Nanobody variants against the CRISPR endoribonuclease Csm3: a residue-by-residue review

The target is the CRISPR system Cms endoribonuclease Csm3, from Bacteria.
Target sequence: MKLKKYLSLTGVLHCKTQLRIGGTKDGIVEPGGVDNPIIRHPVTSLPYVPGSSIKGKMRSLLELDKETGSNIRDNGKPCECGACLVCKVFGSHGMNNKEITRILVRDCPVTQESETTLRELQAEKGMNFADIKSENIINRKTGTTIKGGLRTQETIPAGTQFSLTITVKLFDNDNEEKITEFVRKGLSLLEKDYLGGSGSRGYGQVEIKNLEIKEL
The binder is a nanobody, numbered sequentially along its chain.
Starting design: QVQLVESGGGLVQAGDSLRLSCAASGRTSKFNTDGWFRQALGKEREFVAVIYPIPDSTYYTDSVKGRFTISRDNAKNTVYLQMNSLKPEDTAVYYCARADSSRVSDGYSPDDYDYWGQGTQVTVSS

Here is the predicted structure of the unmutated complex.
Amino acid sequence: MKLKKYLSLTGVLHCKTQLRIGGTKDGIVEPGGVDNPIIRHPVTSLPYVPGSSIKGKMRSLLELDKETGSNIRDNGKPCECGACLVCKVFGSHGMNNKEITRILVRDCPVTQESETTLRELQAEKGMNFADIKSENIINRKTGTTIKGGLRTQETIPAGTQFSLTITVKLFDNDNEEKITEFVRKGLSLLEKDYLGGSGSRGYGQVEIKNLEIKEL
Amino acid sequence: QVQLVESGGGLVQAGDSLRLSCAASGRTSKFNTDGWFRQALGKEREFVAVIYPIPDSTYYTDSVKGRFTISRDNAKNTVYLQMNSLKPEDTAVYYCARADSSRVSDGYSPDDYDYWGQGTQVTVSS
Repeated sequence: MKLKKYLSLTGVLHCKTQLRIGGTKDGIVEPGGVDNPIIRHPVTSLPYVPGSSIKGKMRSLLELDKETGSNIRDNGKPCECGACLVCKVFGSHGMNNKEITRILVRDCPVTQESETTLRELQAEKGMNFADIKSENIINRKTGTTIKGGLRTQETIPAGTQFSLTITVKLFDNDNEEKITEFVRKGLSLLEKDYLGGSGSRGYGQVEIKNLEIKEL
Repeated sequence: QVQLVESGGGLVQAGDSLRLSCAASGRTSKFNTDGWFRQALGKEREFVAVIYPIPDSTYYTDSVKGRFTISRDNAKNTVYLQMNSLKPEDTAVYYCARADSSRVSDGYSPDDYDYWGQGTQVTVSS
């Protein structure tokens, strides 16, 4: 099995609603910062969408789709059968069922237009490239607010746009149309669902705009 | 304090085009989220289109995608709605609305908006 070519799927990830992808505090956080920050580039402090968040969500949605023939394993982990289209495209690490992933979903930086506007908002209004929201934390057993249960959370503003890039590796025994159609299906399912946290509150709805395929 | 005034409504035939304008006056900012909503007789006000402060960041309700285009001229402090291929179902009073983008959750909810125009009637005859 030899590598035949690379394709690049490019587009714009448009936030239809606020988007929350929680950070692990990989950058420097100022004293008195928010309780639940978003993920940011450690040098620029600009928000980005991790490629792994997109890839993981696409895989999960495709595994749940009845037409793919894939199953989530009993423990809730991804399919490792090595035979389904999910395993072929997204990869499998099973001992006897190895498949090399066909796709690389790159981290999605903000578009240049989004960056310019976010920096202007920072300069004028002091926003750190995000909205800050206060939300009550509810005790699930009592239905009442937990003591000290008002927390601040960062969100990426609605209308923010990110550059989406998916690289597709095609080997000489691969069906290009089948693989690219499967990737498009994963993106379409993502548009119908949500990305990031708080989806039940209406966060994380996105649209993929201007999707193009080019041979590299 | 911001005031919004719509113009450009009228009576047209199905298939025609109209361009609505929404002139804003008062406090100026370039970080506005601007939207168009419409209300047909006896129905709830519904979302039509939104434009965010980020250039070319727009979103439309499904029934108008490909036919309507929202745009903004910051120098004139005016928001436009270009409506092509009009249908009788587009008959409504059209309202423009404006909000500070730092407070907008999605741009489709009327509650996101601080300021509203008086509305302009669009009537599309079959």
Every structure and every outcome below is computed, read from a structure prediction model's own scoring of the interface, and nothing has been measured.

The first variant carries the swap F31N, in the first binding loop (CDR1). It ranks far lower than the starting design, so F31 stays. In the start, F31 lies against E120, L121 and E124 on a target helix. With N31 the model offers no reliable placement, so there are no new contacts to compare. A likely factor is that asparagine is smaller and polar, and cannot replace the broad aromatic surface that covers L121.

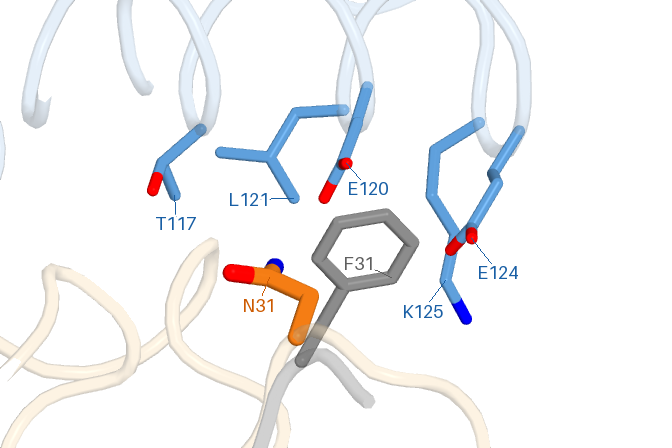
Close-up of F31N, with the old side chain in gray, the new one in orange and target residues T117, E120, L121, E124 and K125 in blue. Only one of the repeated predictions is pictured each time, with dashes for its possible hydrogen bonds; the text counts only contacts that most of the models share.

Next comes Y59R, at the end of CDR2. This swap is predicted to be strongly deleterious, and the working design is unchanged. Y59 hydrogen-bonds to the target's K16, in a loop, and also rests against it. The arginine variant has no dependable modelled pose. The charge offers a plausible reason: arginine puts a positive group where the target already presents the positive K16.

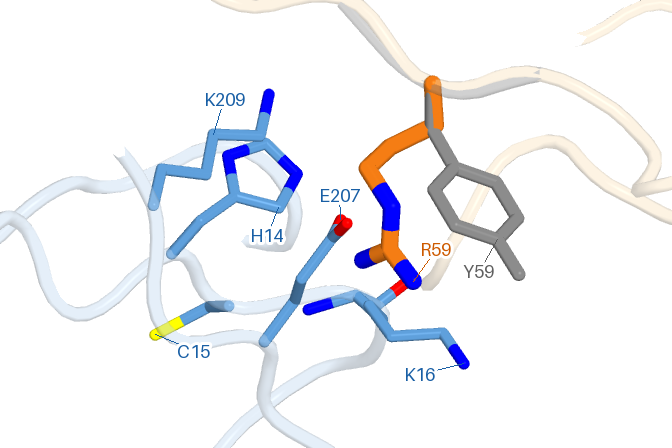
Close-up of Y59R, the variant laid onto the earlier design's pose, with target residues H14, C15, K16, E207 and K209.

P55A changes another CDR2 residue. Predicted affinity increases by a large margin, and A55 is carried forward. P55 touches E113 on the target helix. A55 keeps that contact and adds a hydrogen bond from its backbone to T117. Nearby, F31 now also reaches K125 and S57 reaches Q161, while I54 lets go of E113. Proline's ring limits backbone hydrogen bonding, so removing it probably makes the new bond possible.

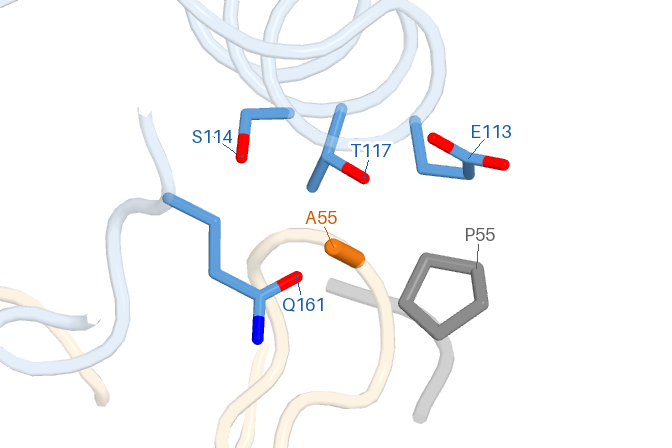
Close-up of P55A, with target residues E113, S114, T117 and Q161.

The same position is then changed again, by A55E. The variant is predicted to bind far worse, and alanine remains. E55 loses both the contact with E113 and the backbone bond to T117, and sits against G159 instead. K30 also gives up its salt bridge with E124, Y52 its contact with H14, and S57 its contact with Q161. Repulsion between the new glutamate and the target's E113 would fit this shift.

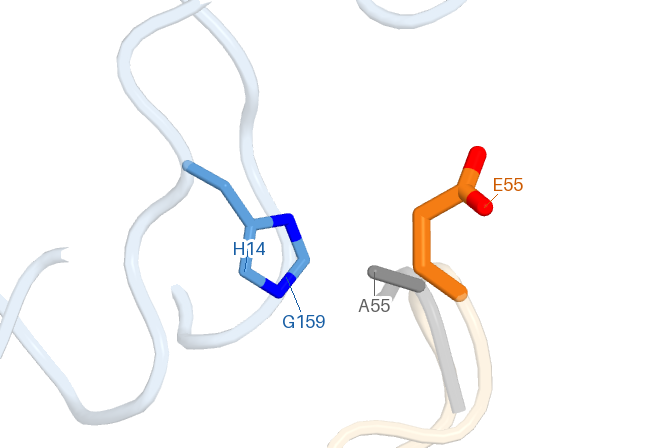
Close-up of A55E, the old binder laid onto the new pose, with target residues H14 and G159.

I54T replaces the CDR2 isoleucine beside that alanine. It ranks far lower than the working design and is not kept. I54 is in contact with S114, T117 and L118 on the helix, and with P157 and T160 across from them. For T54 the model settles on no trustworthy pose. Threonine is more polar than isoleucine and has less greasy surface, which may leave this mostly uncharged patch poorly filled.

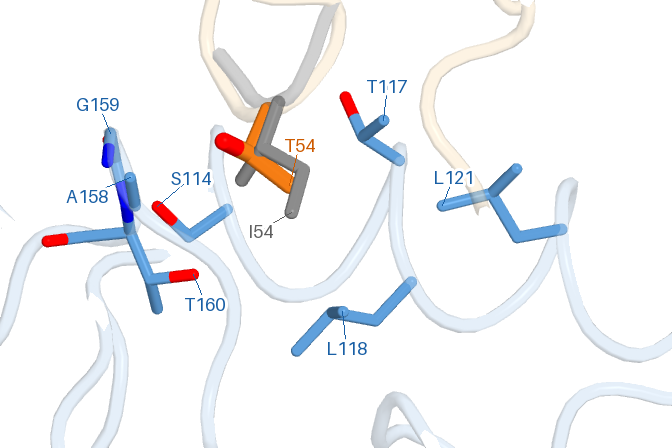
Close-up of I54T, with target residues S114, T117, L118, L121, A158, G159 and T160.

In CDR3, the swap is Y108V. It is predicted to be neutral, and the working design keeps its tyrosine. Y108 rests on K16 and T17 and hydrogen-bonds to Q205; V108 makes no steady contact with the target. Elsewhere D100 drops its salt bridge with K125, while R103 forms one with D131. That new bridge may offset the losses, since opposite charges attract.

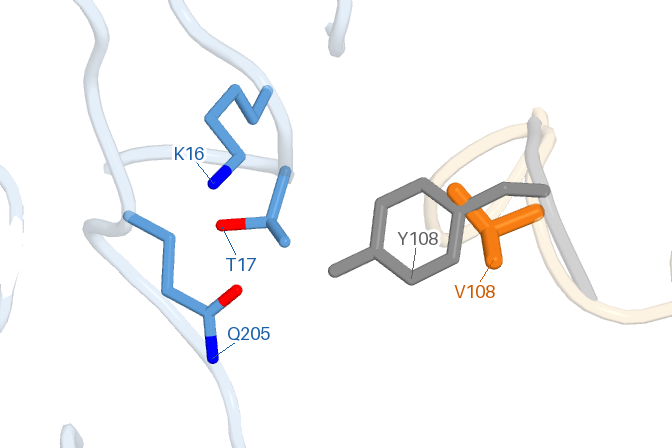
Close-up of Y108V, with target residues K16, T17 and Q205.

Position 59 returns with Y59K. Predicted affinity decreases sharply, and the tyrosine stays. In the working design Y59 hydrogen-bonds to K16 and touches both K16 and E207. The lysine variant, like the arginine one, yields no reliable pose. A second positive charge beside K16 is again the simplest explanation, and the nearby E207 evidently does not compensate in the prediction.

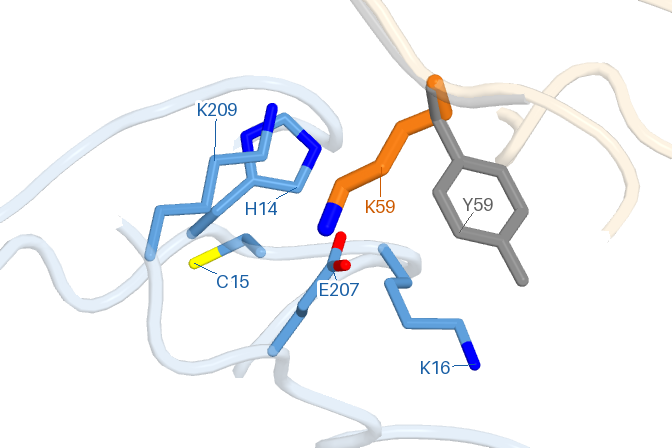
Close-up of Y59K, the variant laid onto the earlier design's pose, with target residues H14, C15, K16, E207 and K209.

I54M tests a different greasy side chain in CDR2. The swap is predicted to be highly deleterious, and I54 is retained. M54 still meets S114, T117, L118 and T160, but exchanges P157 for G159. D100 loses its salt bridge with K125 and Y108 its hydrogen bond to Q205. Such modest local changes do not fully account for so large a drop. Methionine is longer and more flexible than isoleucine, so greasiness alone seems not to be enough here.

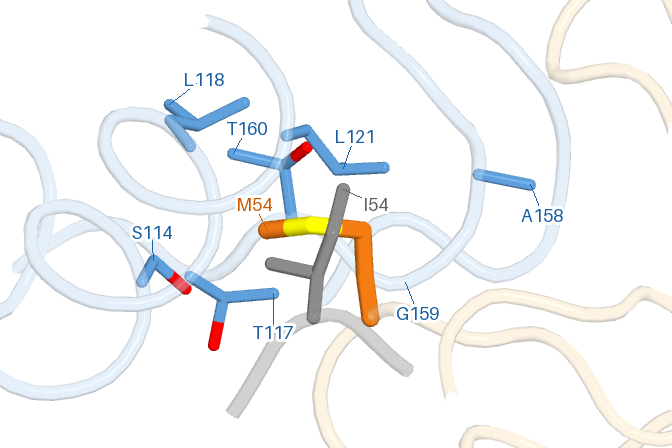
Close-up of I54M, with target residues S114, T117, L118, L121, A158, G159 and T160.

Y52K swaps an aromatic CDR2 residue for a charged one. The variant ranks far lower, and Y52 remains. Y52 lies over H14, A158 and G159, where a strand and a loop of the target come together. No confident placement emerges for K52. Lysine lacks the flat aromatic ring that covers these residues, and its charge has no obvious partner among them.

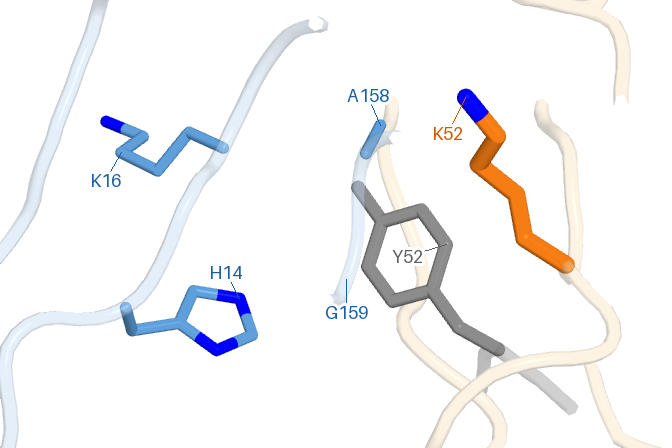
Close-up of Y52K, with target residues H14, K16, A158 and G159.

P53D sits between those two CDR2 positions. It is predicted to bind far worse, and P53 is kept. P53 makes only a marginal contact with T117, so there is little for the swap to lose directly, and D53 has no dependable pose to inspect. The contacts therefore do not explain the result. One possibility is that a negative charge is unwelcome near a helix that carries several glutamates.

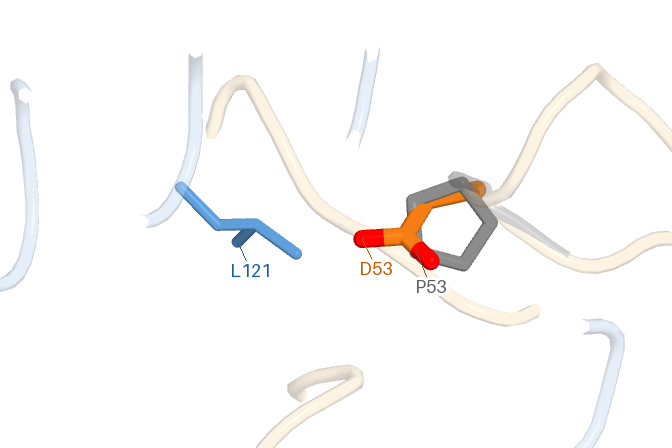
Close-up of P53D, with target residue L121.

V104G strips the side chain from a CDR3 residue. The swap is predicted to be beneficial, and G104 joins the working design. V104 only grazes Q18 and K133, whereas G104 makes a backbone hydrogen bond to K133. The CDR2 contacts rearrange too: A55 now touches Q161, S57 hydrogen-bonds to Q161 instead of merely touching it, and Y59 moves onto H14 while losing its hydrogen bond to K16. Y52 no longer touches H14. Glycine's small size probably lets the backbone come closer to the target.

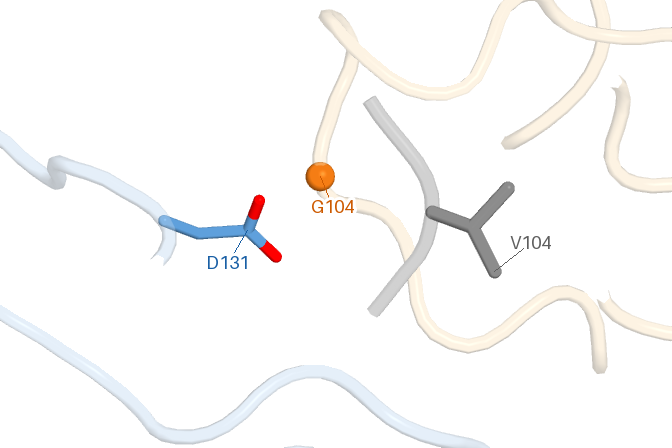
Close-up of V104G, with target residue D131.

Y108F removes only the hydroxyl group of the CDR3 tyrosine. Predicted affinity falls steeply, and Y108 stays. The side chain of Y108 hydrogen-bonds to the backbone of K16 and rests on the same residue; F108 keeps the second contact but not the first. The missing bond is an incomplete explanation, because valine lacks the hydroxyl too and came out neutral, although in the earlier design that still had V104.

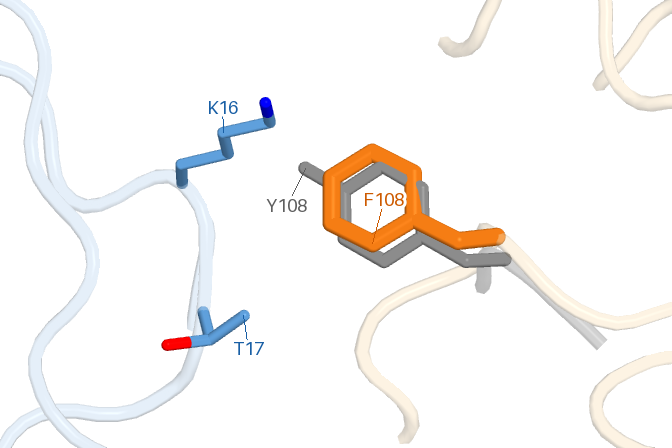
Close-up of Y108F, with target residues K16 and T17.

F31I revisits CDR1 with another greasy residue. It ranks lower than the working design, though the drop is smaller than asparagine's, and F31 is retained. F31 spans E120, L121, E124 and K125, while I31 reaches only L121 and K125. I54 also loses its contact with T117. Isoleucine is greasy but smaller and not aromatic, which fits its partial coverage of the helix.

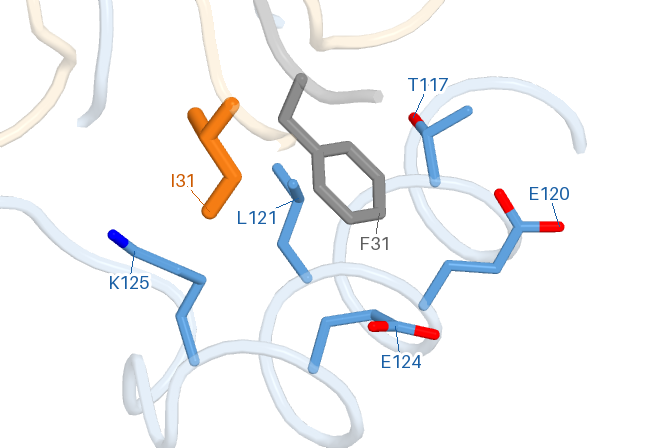
Close-up of F31I, with target residues T117, E120, L121, E124 and K125.

Y59S puts a small, uncharged polar residue at the end of CDR2. The variant is predicted to bind better, and S59 is carried forward. Y59 touches H14, C15 and K16 and hydrogen-bonds to the backbone of C15. S59 has a single hydrogen bond, to H14. Beside it, the backbone of T58 gains a hydrogen bond to H14 and S57 touches Q161 again, though S57 loses its hydrogen bond to that residue. I54 also gives up T160, and A55 gives up Q161. Serine's smaller size may let the neighbouring backbone settle closer to H14.

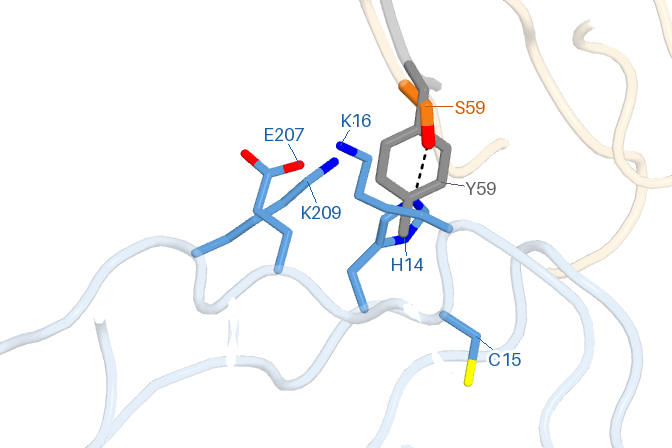
Close-up of Y59S, with target residues H14, C15, K16, E207 and K209.

The best design overall therefore combines P55A, V104G and Y59S, and its predicted affinity is far higher than that of the start.
Final design: QVQLVESGGGLVQAGDSLRLSCAASGRTSKFNTDGWFRQALGKEREFVAVIYPIADSTSYTDSVKGRFTISRDNAKNTVYLQMNSLKPEDTAVYYCARADSSRGSDGYSPDDYDYWGQGTQVTVSS

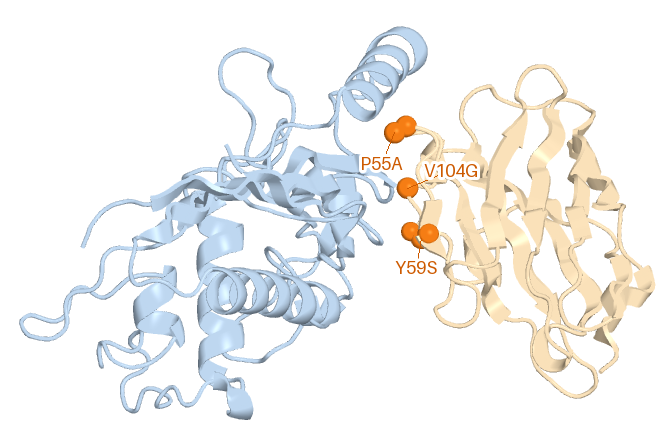
The whole final complex, target pale blue and binder pale orange, with the side chains that differ from the start as orange spheres.

Taken together, the predictions favor a binder that covers the target helix from E113 to K125 with well-fitted greasy side chains. Position 31 wants a large aromatic: isoleucine covers less, and asparagine fares worse still. Position 54 favors isoleucine itself over both polar threonine and flexible methionine. Position 55 wants something small that leaves the backbone free to bond with T117, and a negative charge beside E113 is best avoided.

Around H14, K16 and G159, position 52 favors tyrosine over lysine. Position 59 tolerates tyrosine, does better with serine, and should not carry a positive charge near K16. In CDR3, glycine at 104 is preferred to valine, probably for its backbone bond to K133. Position 108 is less settled: tyrosine is the safe choice, phenylalanine is disfavored, and valine was neutral only in an earlier design. P53 is best left alone, at least in place of aspartate, though its contacts do not show why. K30 and K65 form salt bridges with E124 and E207 in the final model; neither was varied, so keeping them is a sensible precaution, not a tested lesson.